Nanobody design against a bacterial JAB domain-containing protein

The target is a bacterial JAB domain-containing protein, or possibly a single domain of it. The site spans helices, strands and nearby loops, mixing hydrophobic side chains with many charged ones. The binder is a 113-residue nanobody.

Target sequence: MSFSIRKTLRRIWSPQHKLACSAVLWQELVKDLRARSAGVRESGAFLMGLCEGDVRTIHSYVLYDDLDPKALESGYVHIDGRRMGRLWEICREQKLSVIADIHTHPGEYGQSDTDRKNPMVAVKGHIGLILPDFAARKFSRTNMGIYVYRGSHEWETVGEARNPGFFYIGL

Starting binder sequence: EVQLVESGGGVVQPGGSLRLSCVASRINFDLSFMAWYRQTPGNQRDWLATINIDGGGAYADSVKGRFTVSRDNAKNTVYLQMNSLRPEDTALYYCRDRIRNYWGQGTLVTVSS

Co-folded model of the target and the binder:
Amino acid sequence: MSFSIRKTLRRIWSPQHKLACSAVLWQELVKDLRARSAGVRESGAFLMGLCEGDVRTIHSYVLYDDLDPKALESGYVHIDGRRMGRLWEICREQKLSVIADIHTHPGEYGQSDTDRKNPMVAVKGHIGLILPDFAARKFSRTNMGIYVYRGSHEWETVGEARNPGFFYIGL
Amino acid sequence: EVQLVESGGGVVQPGGSLRLSCVASRINFDLSFMAWYRQTPGNQRDWLATINIDGGGAYADSVKGRFTVSRDNAKNTVYLQMNSLRPEDTALYYCRDRIRNYWGQGTLVTVSS
Repeated sequence: MSFSIRKTLRRIWSPQHKLACSAVLWQELVKDLRARSAGVRESGAFLMGLCEGDVRTIHSYVLYDDLDPKALESGYVHIDGRRMGRLWEICREQKLSVIADIHTHPGEYGQSDTDRKNPMVAVKGHIGLILPDFAARKFSRTNMGIYVYRGSHEWETVGEARNPGFFYIGL
Repeated sequence: EVQLVESGGGVVQPGGSLRLSCVASRINFDLSFMAWYRQTPGNQRDWLATINIDGGGAYADSVKGRFTVSRDNAKNTVYLQMNSLRPEDTALYYCRDRIRNYWGQGTLVTVSS
């Protein structure tokens, strides 16, 4: 009966998660996504951060339409390859990596066939997030889609229903 | 640390114009997305415009066609040209470094008849 008090306290306050974001940054991101969607179009962002072990911590983001002004015009997200080069320059300067992406849906947060076939970053283990209602729904970690790319257009659904505590939002 | 200083606010009549400036220091301005927001009392800050690294602008629907964002990288400065001003444009105007998440202290614009 010897539990590590340090391990126990970490599990209570910071569950074993794979993705993390501060509450302040998350609120700013959701607010920006809602403003860009404006209730009429999908919007999205690359999430930049650091990996420590198997935990990714979001430190910053680049909105798709800030990177490429035409990104949101076609009814689904498309970004010019030259604009991606700018993103890599920003990552190098900030000493961050793209660790996830996020986009909004008009309605629910299920991954569409288009989403599955068109990963923003086609690397195994990449994380995709989806917010419902053009990011206007009151946020809850149970009301979002979280997906992990497994290659060959295959994705693993994660999140509170299947992997409680996968995404931690906190101070 | 990053410092952002807005200027150019003032009192103007409806239909008038103002040009706001935001001077940034201690950042690689060439790799920055600079944005303008405004805030009325009791409300959250509303996004207005962003200028990307290549000088392209994105605008909120409420200001499209009236406001223009631009940048001068040699001066580490972003501008907001505001035309056809209306009383509802009265607000405290902020610039923001989107990547580093810094805000200026704001400059007041009052549009009054």

All structures and effects on binding here are computed predictions, not measurements. Numbering runs sequentially along each chain and follows no antibody scheme. Every mutation is in the binder, and each step is made on and compared with the parent sequence, the best design so far.

1. Asparagine 28 to isoleucine changes a CDR1 residue that rests against target Glu93 and hydrogen-bonds to it. According to the prediction, the variant binds about as well as the parent sequence, which stays. Ile28 makes no lasting contact, and binder Asp54 loses its salt bridge to target Arg86, while binder Ile53 gains contacts with target Asp66 and Leu67. These changes may offset one another.

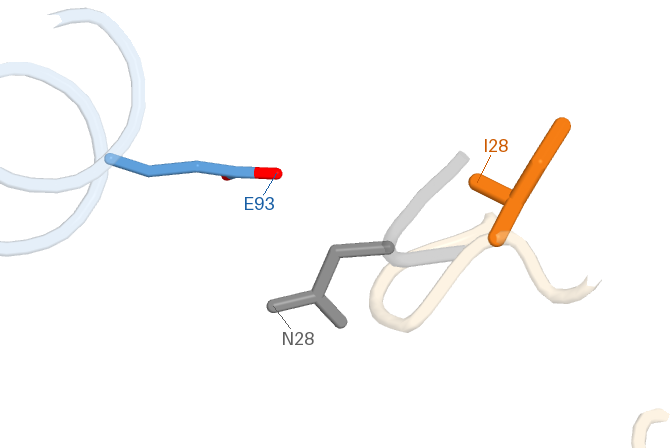
Asparagine 28 to isoleucine beside target Glu93, with the old side chain gray, the new one orange and target residues blue. Here and below, any dashes link polar atoms that lie close in one sampled model; the text counts only contacts that most of the models share.

2. Asparagine 52 to glycine removes a CDR2 side chain that grazes target Asp66, Leu67, Pro69 and Arg83. In this model, the mutation appears to leave binding no better or worse, and it is not kept. Gly52 only brushes target Asp66, and the light contacts it gives up probably contribute little.

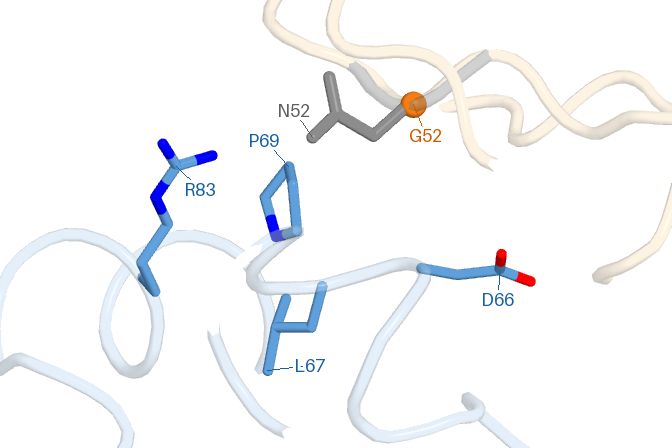
Asparagine 52 to glycine, with target Asp66, Leu67, Pro69 and Arg83.

3. Alanine 58 to threonine enlarges a CDR2 residue in faint contact with target Asp65. Given this mutation, the model expects improved binding, and Thr58 enters the parent sequence. It sits against target Asp65 and Pro69, plausibly filling space that alanine leaves open. The gain comes even though binder Asn28 leaves target Glu93 and binder Arg96 loses its hydrogen bond to target Tyr61.

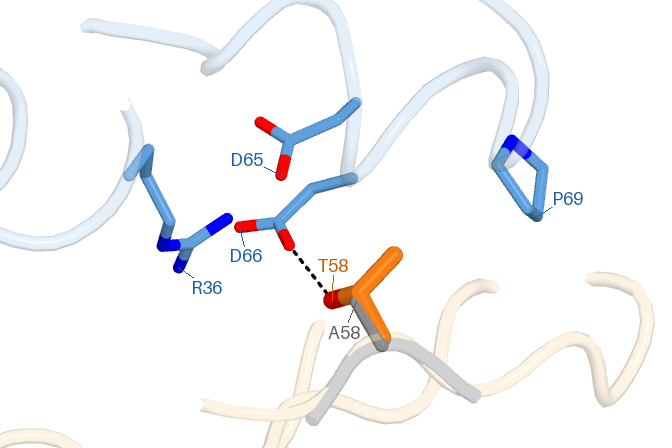
Alanine 58 to threonine, with target Arg36, Asp65, Asp66 and Pro69.

4. This step pairs aspartate 30 to arginine in CDR1 with asparagine 101 to leucine in CDR3. Asp30 has no stable target contact, and Asn101 hydrogen-bonds to target Glu28. The variant is predicted to bind better than the parent sequence, and both mutations are carried forward. Arg30 forms a salt bridge with target Glu89, though it also nears the positive target Arg86. Leu101 trades the hydrogen bond for light contact with target Leu25, His59 and Ser60. Elsewhere, binder Asp46 pairs with target Lys31 and binder Ile99 meets target Met48, while binder Arg96 loses its salt bridge to target Asp32. Neither mutation can be credited alone.

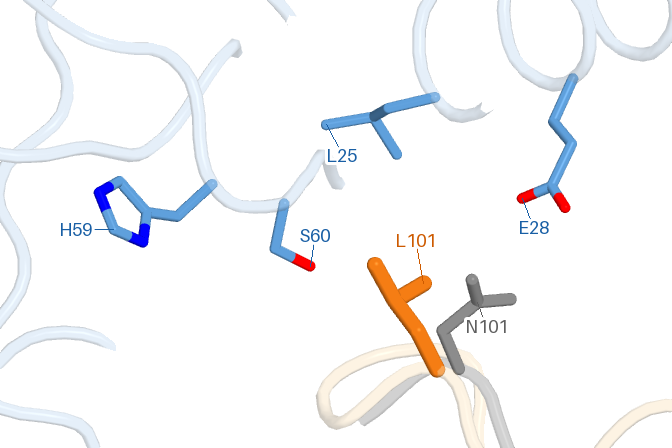
Asparagine 101 to leucine, with target Leu25, Glu28, His59 and Ser60.

5. Leucine 31 to isoleucine reshapes a CDR1 side chain lying against target Glu89 and Glu93. Modelled binding appears about the same, so the parent sequence stands. Ile31 lies against the same glutamates, which suggests that this surface accepts either branching pattern.

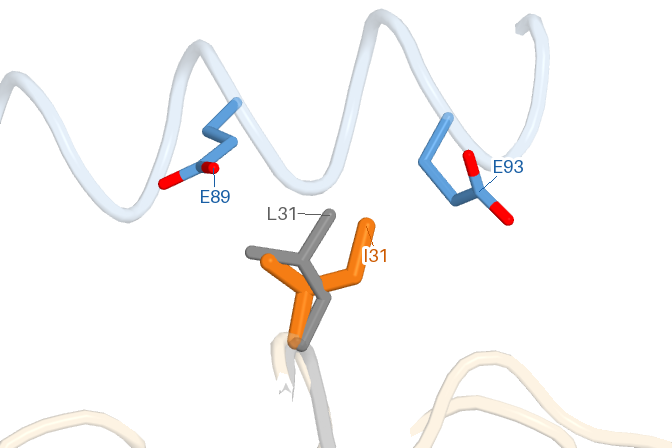
Leucine 31 to isoleucine, with target Glu89 and Glu93.

6. Aspartate 54 to alanine replaces a CDR2 residue that forms salt bridges with target Arg83 and Arg86. The model expects diminished binding, and Asp54 stays. Ala54 has no persistent contact, and the binder also loses the Asp46 salt bridge to target Lys31 and the Ile99 contact with target Met48. A methyl group, which offers neither charge nor hydrogen bonding, is probably a poor neighbor for the arginines.

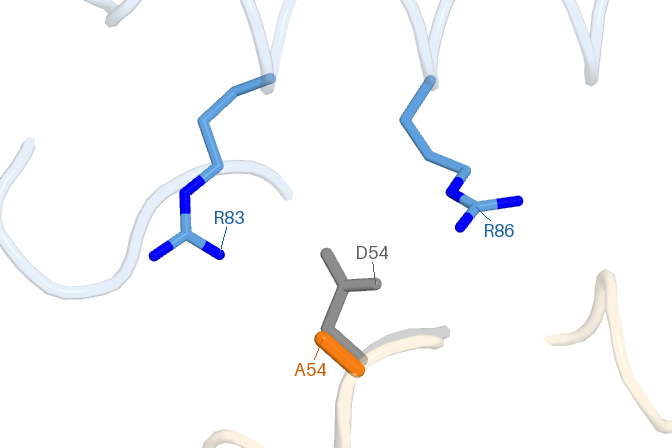
Aspartate 54 to alanine, with target Arg83 and Arg86.

7. Threonine 50 to arginine alters a CDR2 residue that hydrogen-bonds to target Arg36 and Asp66 and nestles against the latter. According to the prediction, the variant binds far worse than the parent sequence, and it is dropped. Arg50 forms salt bridges with target Asp32 and Asp66 but brings its positive charge close to target Arg36. Binder Phe33 loses target Leu67, and binder Arg45 and Asp46 lose their bonds to target Lys31. Bulk and repulsion likely outweigh the new charge pairs.

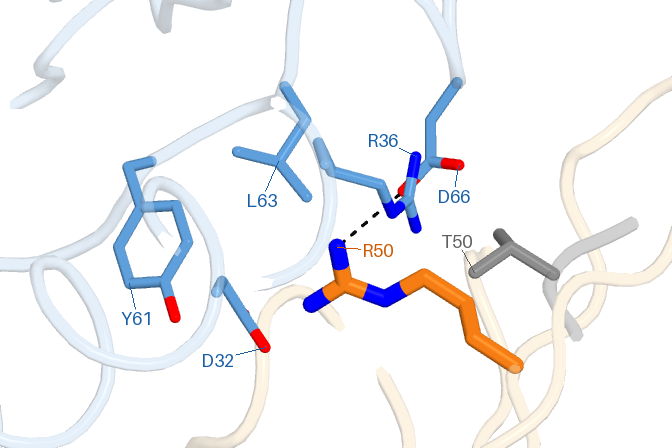
Threonine 50 to arginine, with target Asp32, Arg36, Tyr61, Leu63 and Asp66.

8. Arginine 98 to valine changes a CDR3 residue that forms a salt bridge with target Asp32 and lies against target Tyr61, hydrogen-bonding to it. In this model, the mutation appears to leave the nanobody far worse at binding, so Arg98 remains. Val98 only skims target Ser60 and Tyr61. The likely cause is that a short, nonpolar side chain can neither pair with the aspartate nor hydrogen-bond to the tyrosine.

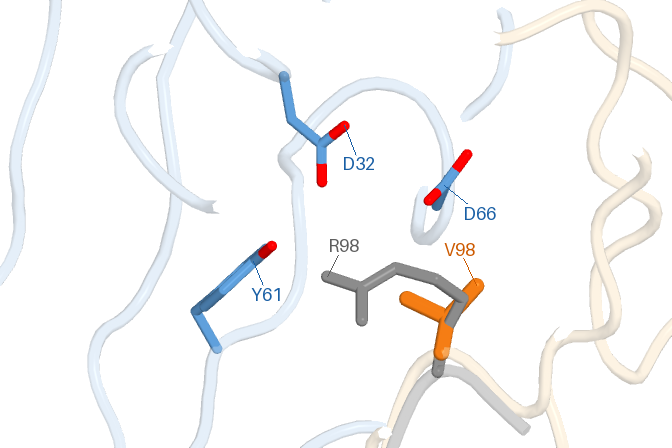
Arginine 98 to valine, with target Asp32, Tyr61 and Asp66.

9. Threonine 50 to alanine removes the CDR2 hydroxyl that bonds to target Arg36 and Asp66. Given this mutation, the model expects essentially unaltered binding, and the parent sequence is retained. Ala50 has only slight contact with those residues, so the hydrogen bonds seem dispensable as long as the side chain stays small.

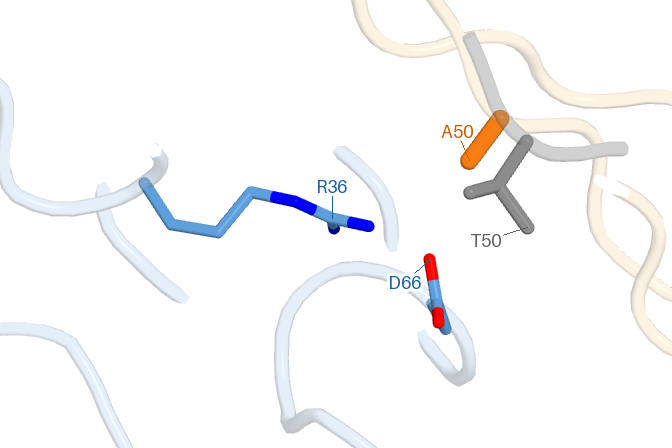
Threonine 50 to alanine, with target Arg36 and Asp66.

10. Threonine 50 to serine trims a methyl group from the same partner of target Arg36 and Asp66. The variant is predicted to bind much like the parent sequence and is not adopted. Ser50 keeps the hydrogen bonds. Since alanine is also tolerated, a small, uncharged side chain probably matters more here than the hydroxyl.

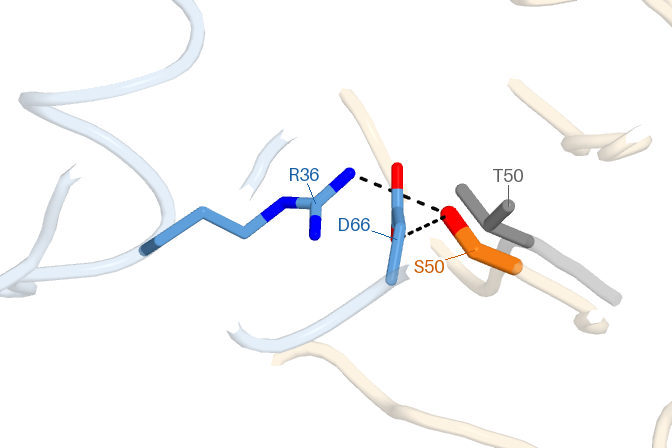
Threonine 50 to serine, with target Arg36 and Asp66.

11. Arginine 98 to phenylalanine puts an aromatic ring in place of the CDR3 partner of target Asp32 and Tyr61. Modelled binding appears far worse, and the mutation is discarded. The binder cannot be placed reliably on the target, so there are no contacts to interpret. As with valine, loss of the positive charge is a plausible cause.

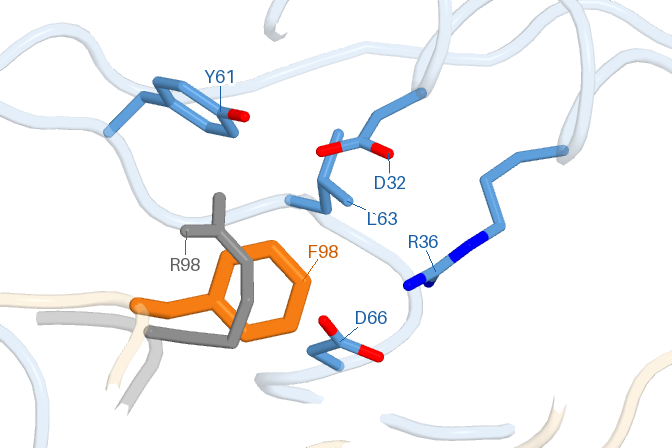
Arginine 98 to phenylalanine, with target Asp32, Arg36, Tyr61, Leu63 and Asp66.

12. Isoleucine 53 to proline changes a CDR2 residue resting against target Arg86 and Ile90. The model expects improved binding, and Pro53 joins the parent sequence. Proline keeps the contact with target Arg86 but not Ile90, and neighboring binder Asn52 gains a hydrogen bond to the backbone of target Leu67. Because proline restricts the backbone, it may hold the loop in a shape that suits this surface.

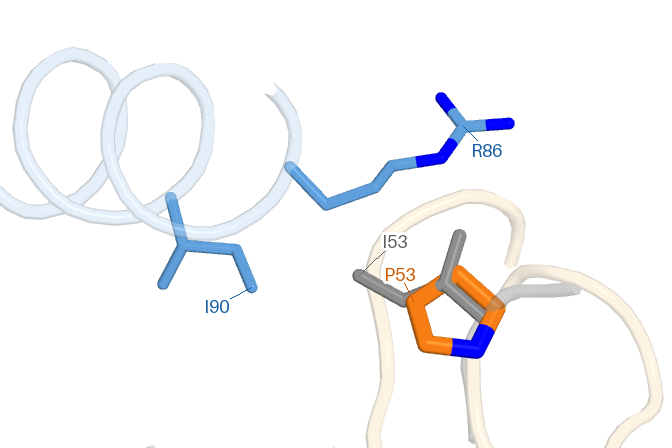
Isoleucine 53 to proline, with target Arg86 and Ile90.

13. Glycine 56 to serine adds a side chain where CDR2 brushes target Pro69. According to the prediction, the variant binds far worse than the parent sequence, so Gly56 stays. Ser56 lightly touches target Pro69 and Arg83, while binder Asn52 loses its hydrogen bonds to the target backbone and binder Arg30 its salt bridge to target Glu89. Serine's own contacts do not explain so large an effect. The loop may need a backbone shape that glycine adopts more easily.

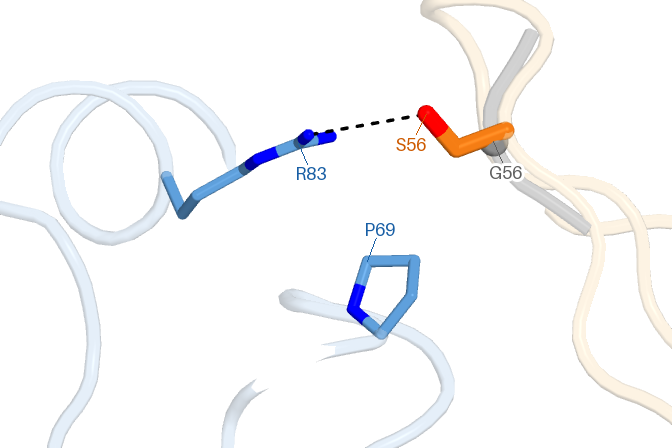
Glycine 56 to serine, with target Pro69 and Arg83.

14. This step combines aspartate 54 to serine in CDR2 with arginine 98 to lysine in CDR3. Asp54 pairs with target Arg83 and Arg86, and Arg98 engages target Asp32 and Tyr61. In this model, the mutations appear to leave binding no better or worse, and neither is kept. Lys98 preserves the salt bridge to target Asp32 and the hydrogen bond to target Tyr61, consistent with a need for a long, positive side chain. Ser54 only grazes the arginines, so a polar residue may suffice there, although the effects of the two mutations cannot be separated.

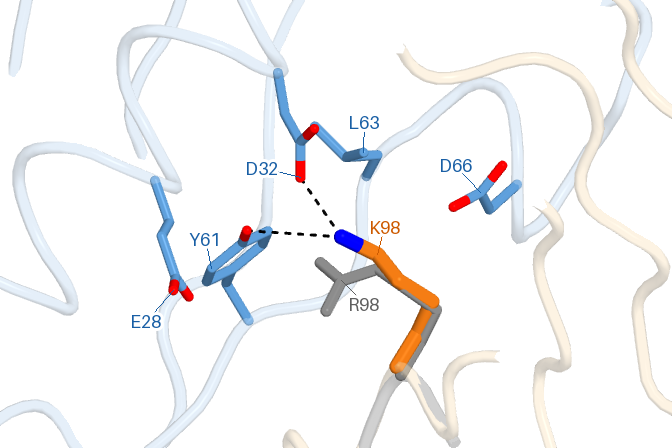
Arginine 98 to lysine, with target Glu28, Asp32, Tyr61, Leu63 and Asp66.

15. Asparagine 52 to histidine replaces a CDR2 residue that now hydrogen-bonds to the backbone of target Asp66 and Leu67. Given this mutation, the model expects diminished binding, and the parent sequence stands. His52 keeps the bond to target Asp66 and presses against it and target Pro69, but the bond to target Leu67 is gone, as is the contact of binder Asn28 with target Glu93. Glycine is tolerated here in an earlier parent sequence, so the ring's bulk may matter more than the missing bond.

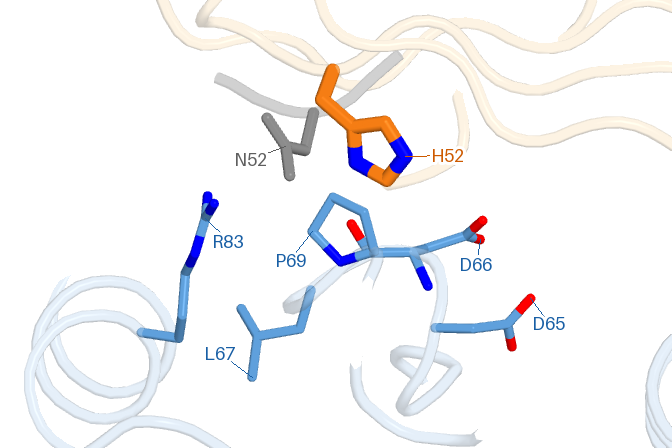
Asparagine 52 to histidine, with target Asp65, Asp66, Leu67, Pro69 and Arg83.

The best design is the one from step 12, carrying Arg30, Pro53, Thr58 and Leu101. It is predicted to bind far better than the starting design, and its interface is modelled with confidence.

Final binder sequence: EVQLVESGGGVVQPGGSLRLSCVASRINFRLSFMAWYRQTPGNQRDWLATINPDGGGTYADSVKGRFTVSRDNAKNTVYLQMNSLRPEDTALYYCRDRIRLYWGQGTLVTVSS

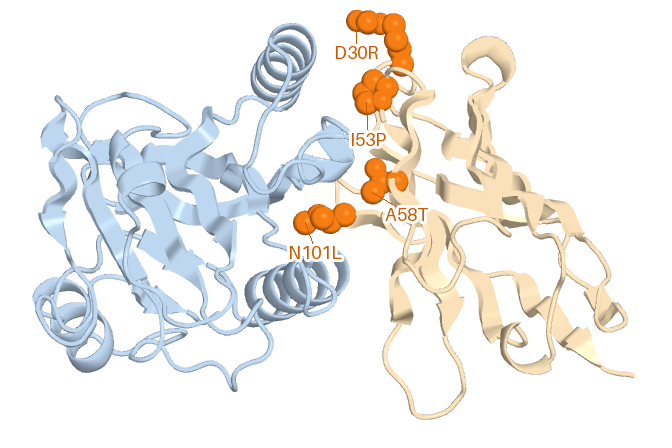
The final complex, with the target pale blue, the binder pale orange and the side chains that differ from the start as orange spheres.

The predictions favor a binder that complements this target's charges. The clearest case is a long, positive side chain at binder position 98, reaching target Asp32 and Tyr61. Position 54 suits aspartate, or perhaps another small polar residue, facing target Arg83 and Arg86. Binder Arg30, opposite target Glu89, is favored together with Leu101. Binder Phe33 and Ile99 cover the hydrophobic target residues Met48, Val62, Leu67 and Ile90, though no step tests them.

In CDR2, the predictions favor compact residues: a small, uncharged one at 50, nothing bulkier than asparagine at 52, proline at 53, glycine at 56 and threonine at 58. CDR1 positions 28 and 31 both tolerate isoleucine. The choices predicted to weaken binding are a nonpolar residue at 98, arginine at 50 beside target Arg36, histidine at 52, alanine at 54 and even a side chain as small as serine's at 56.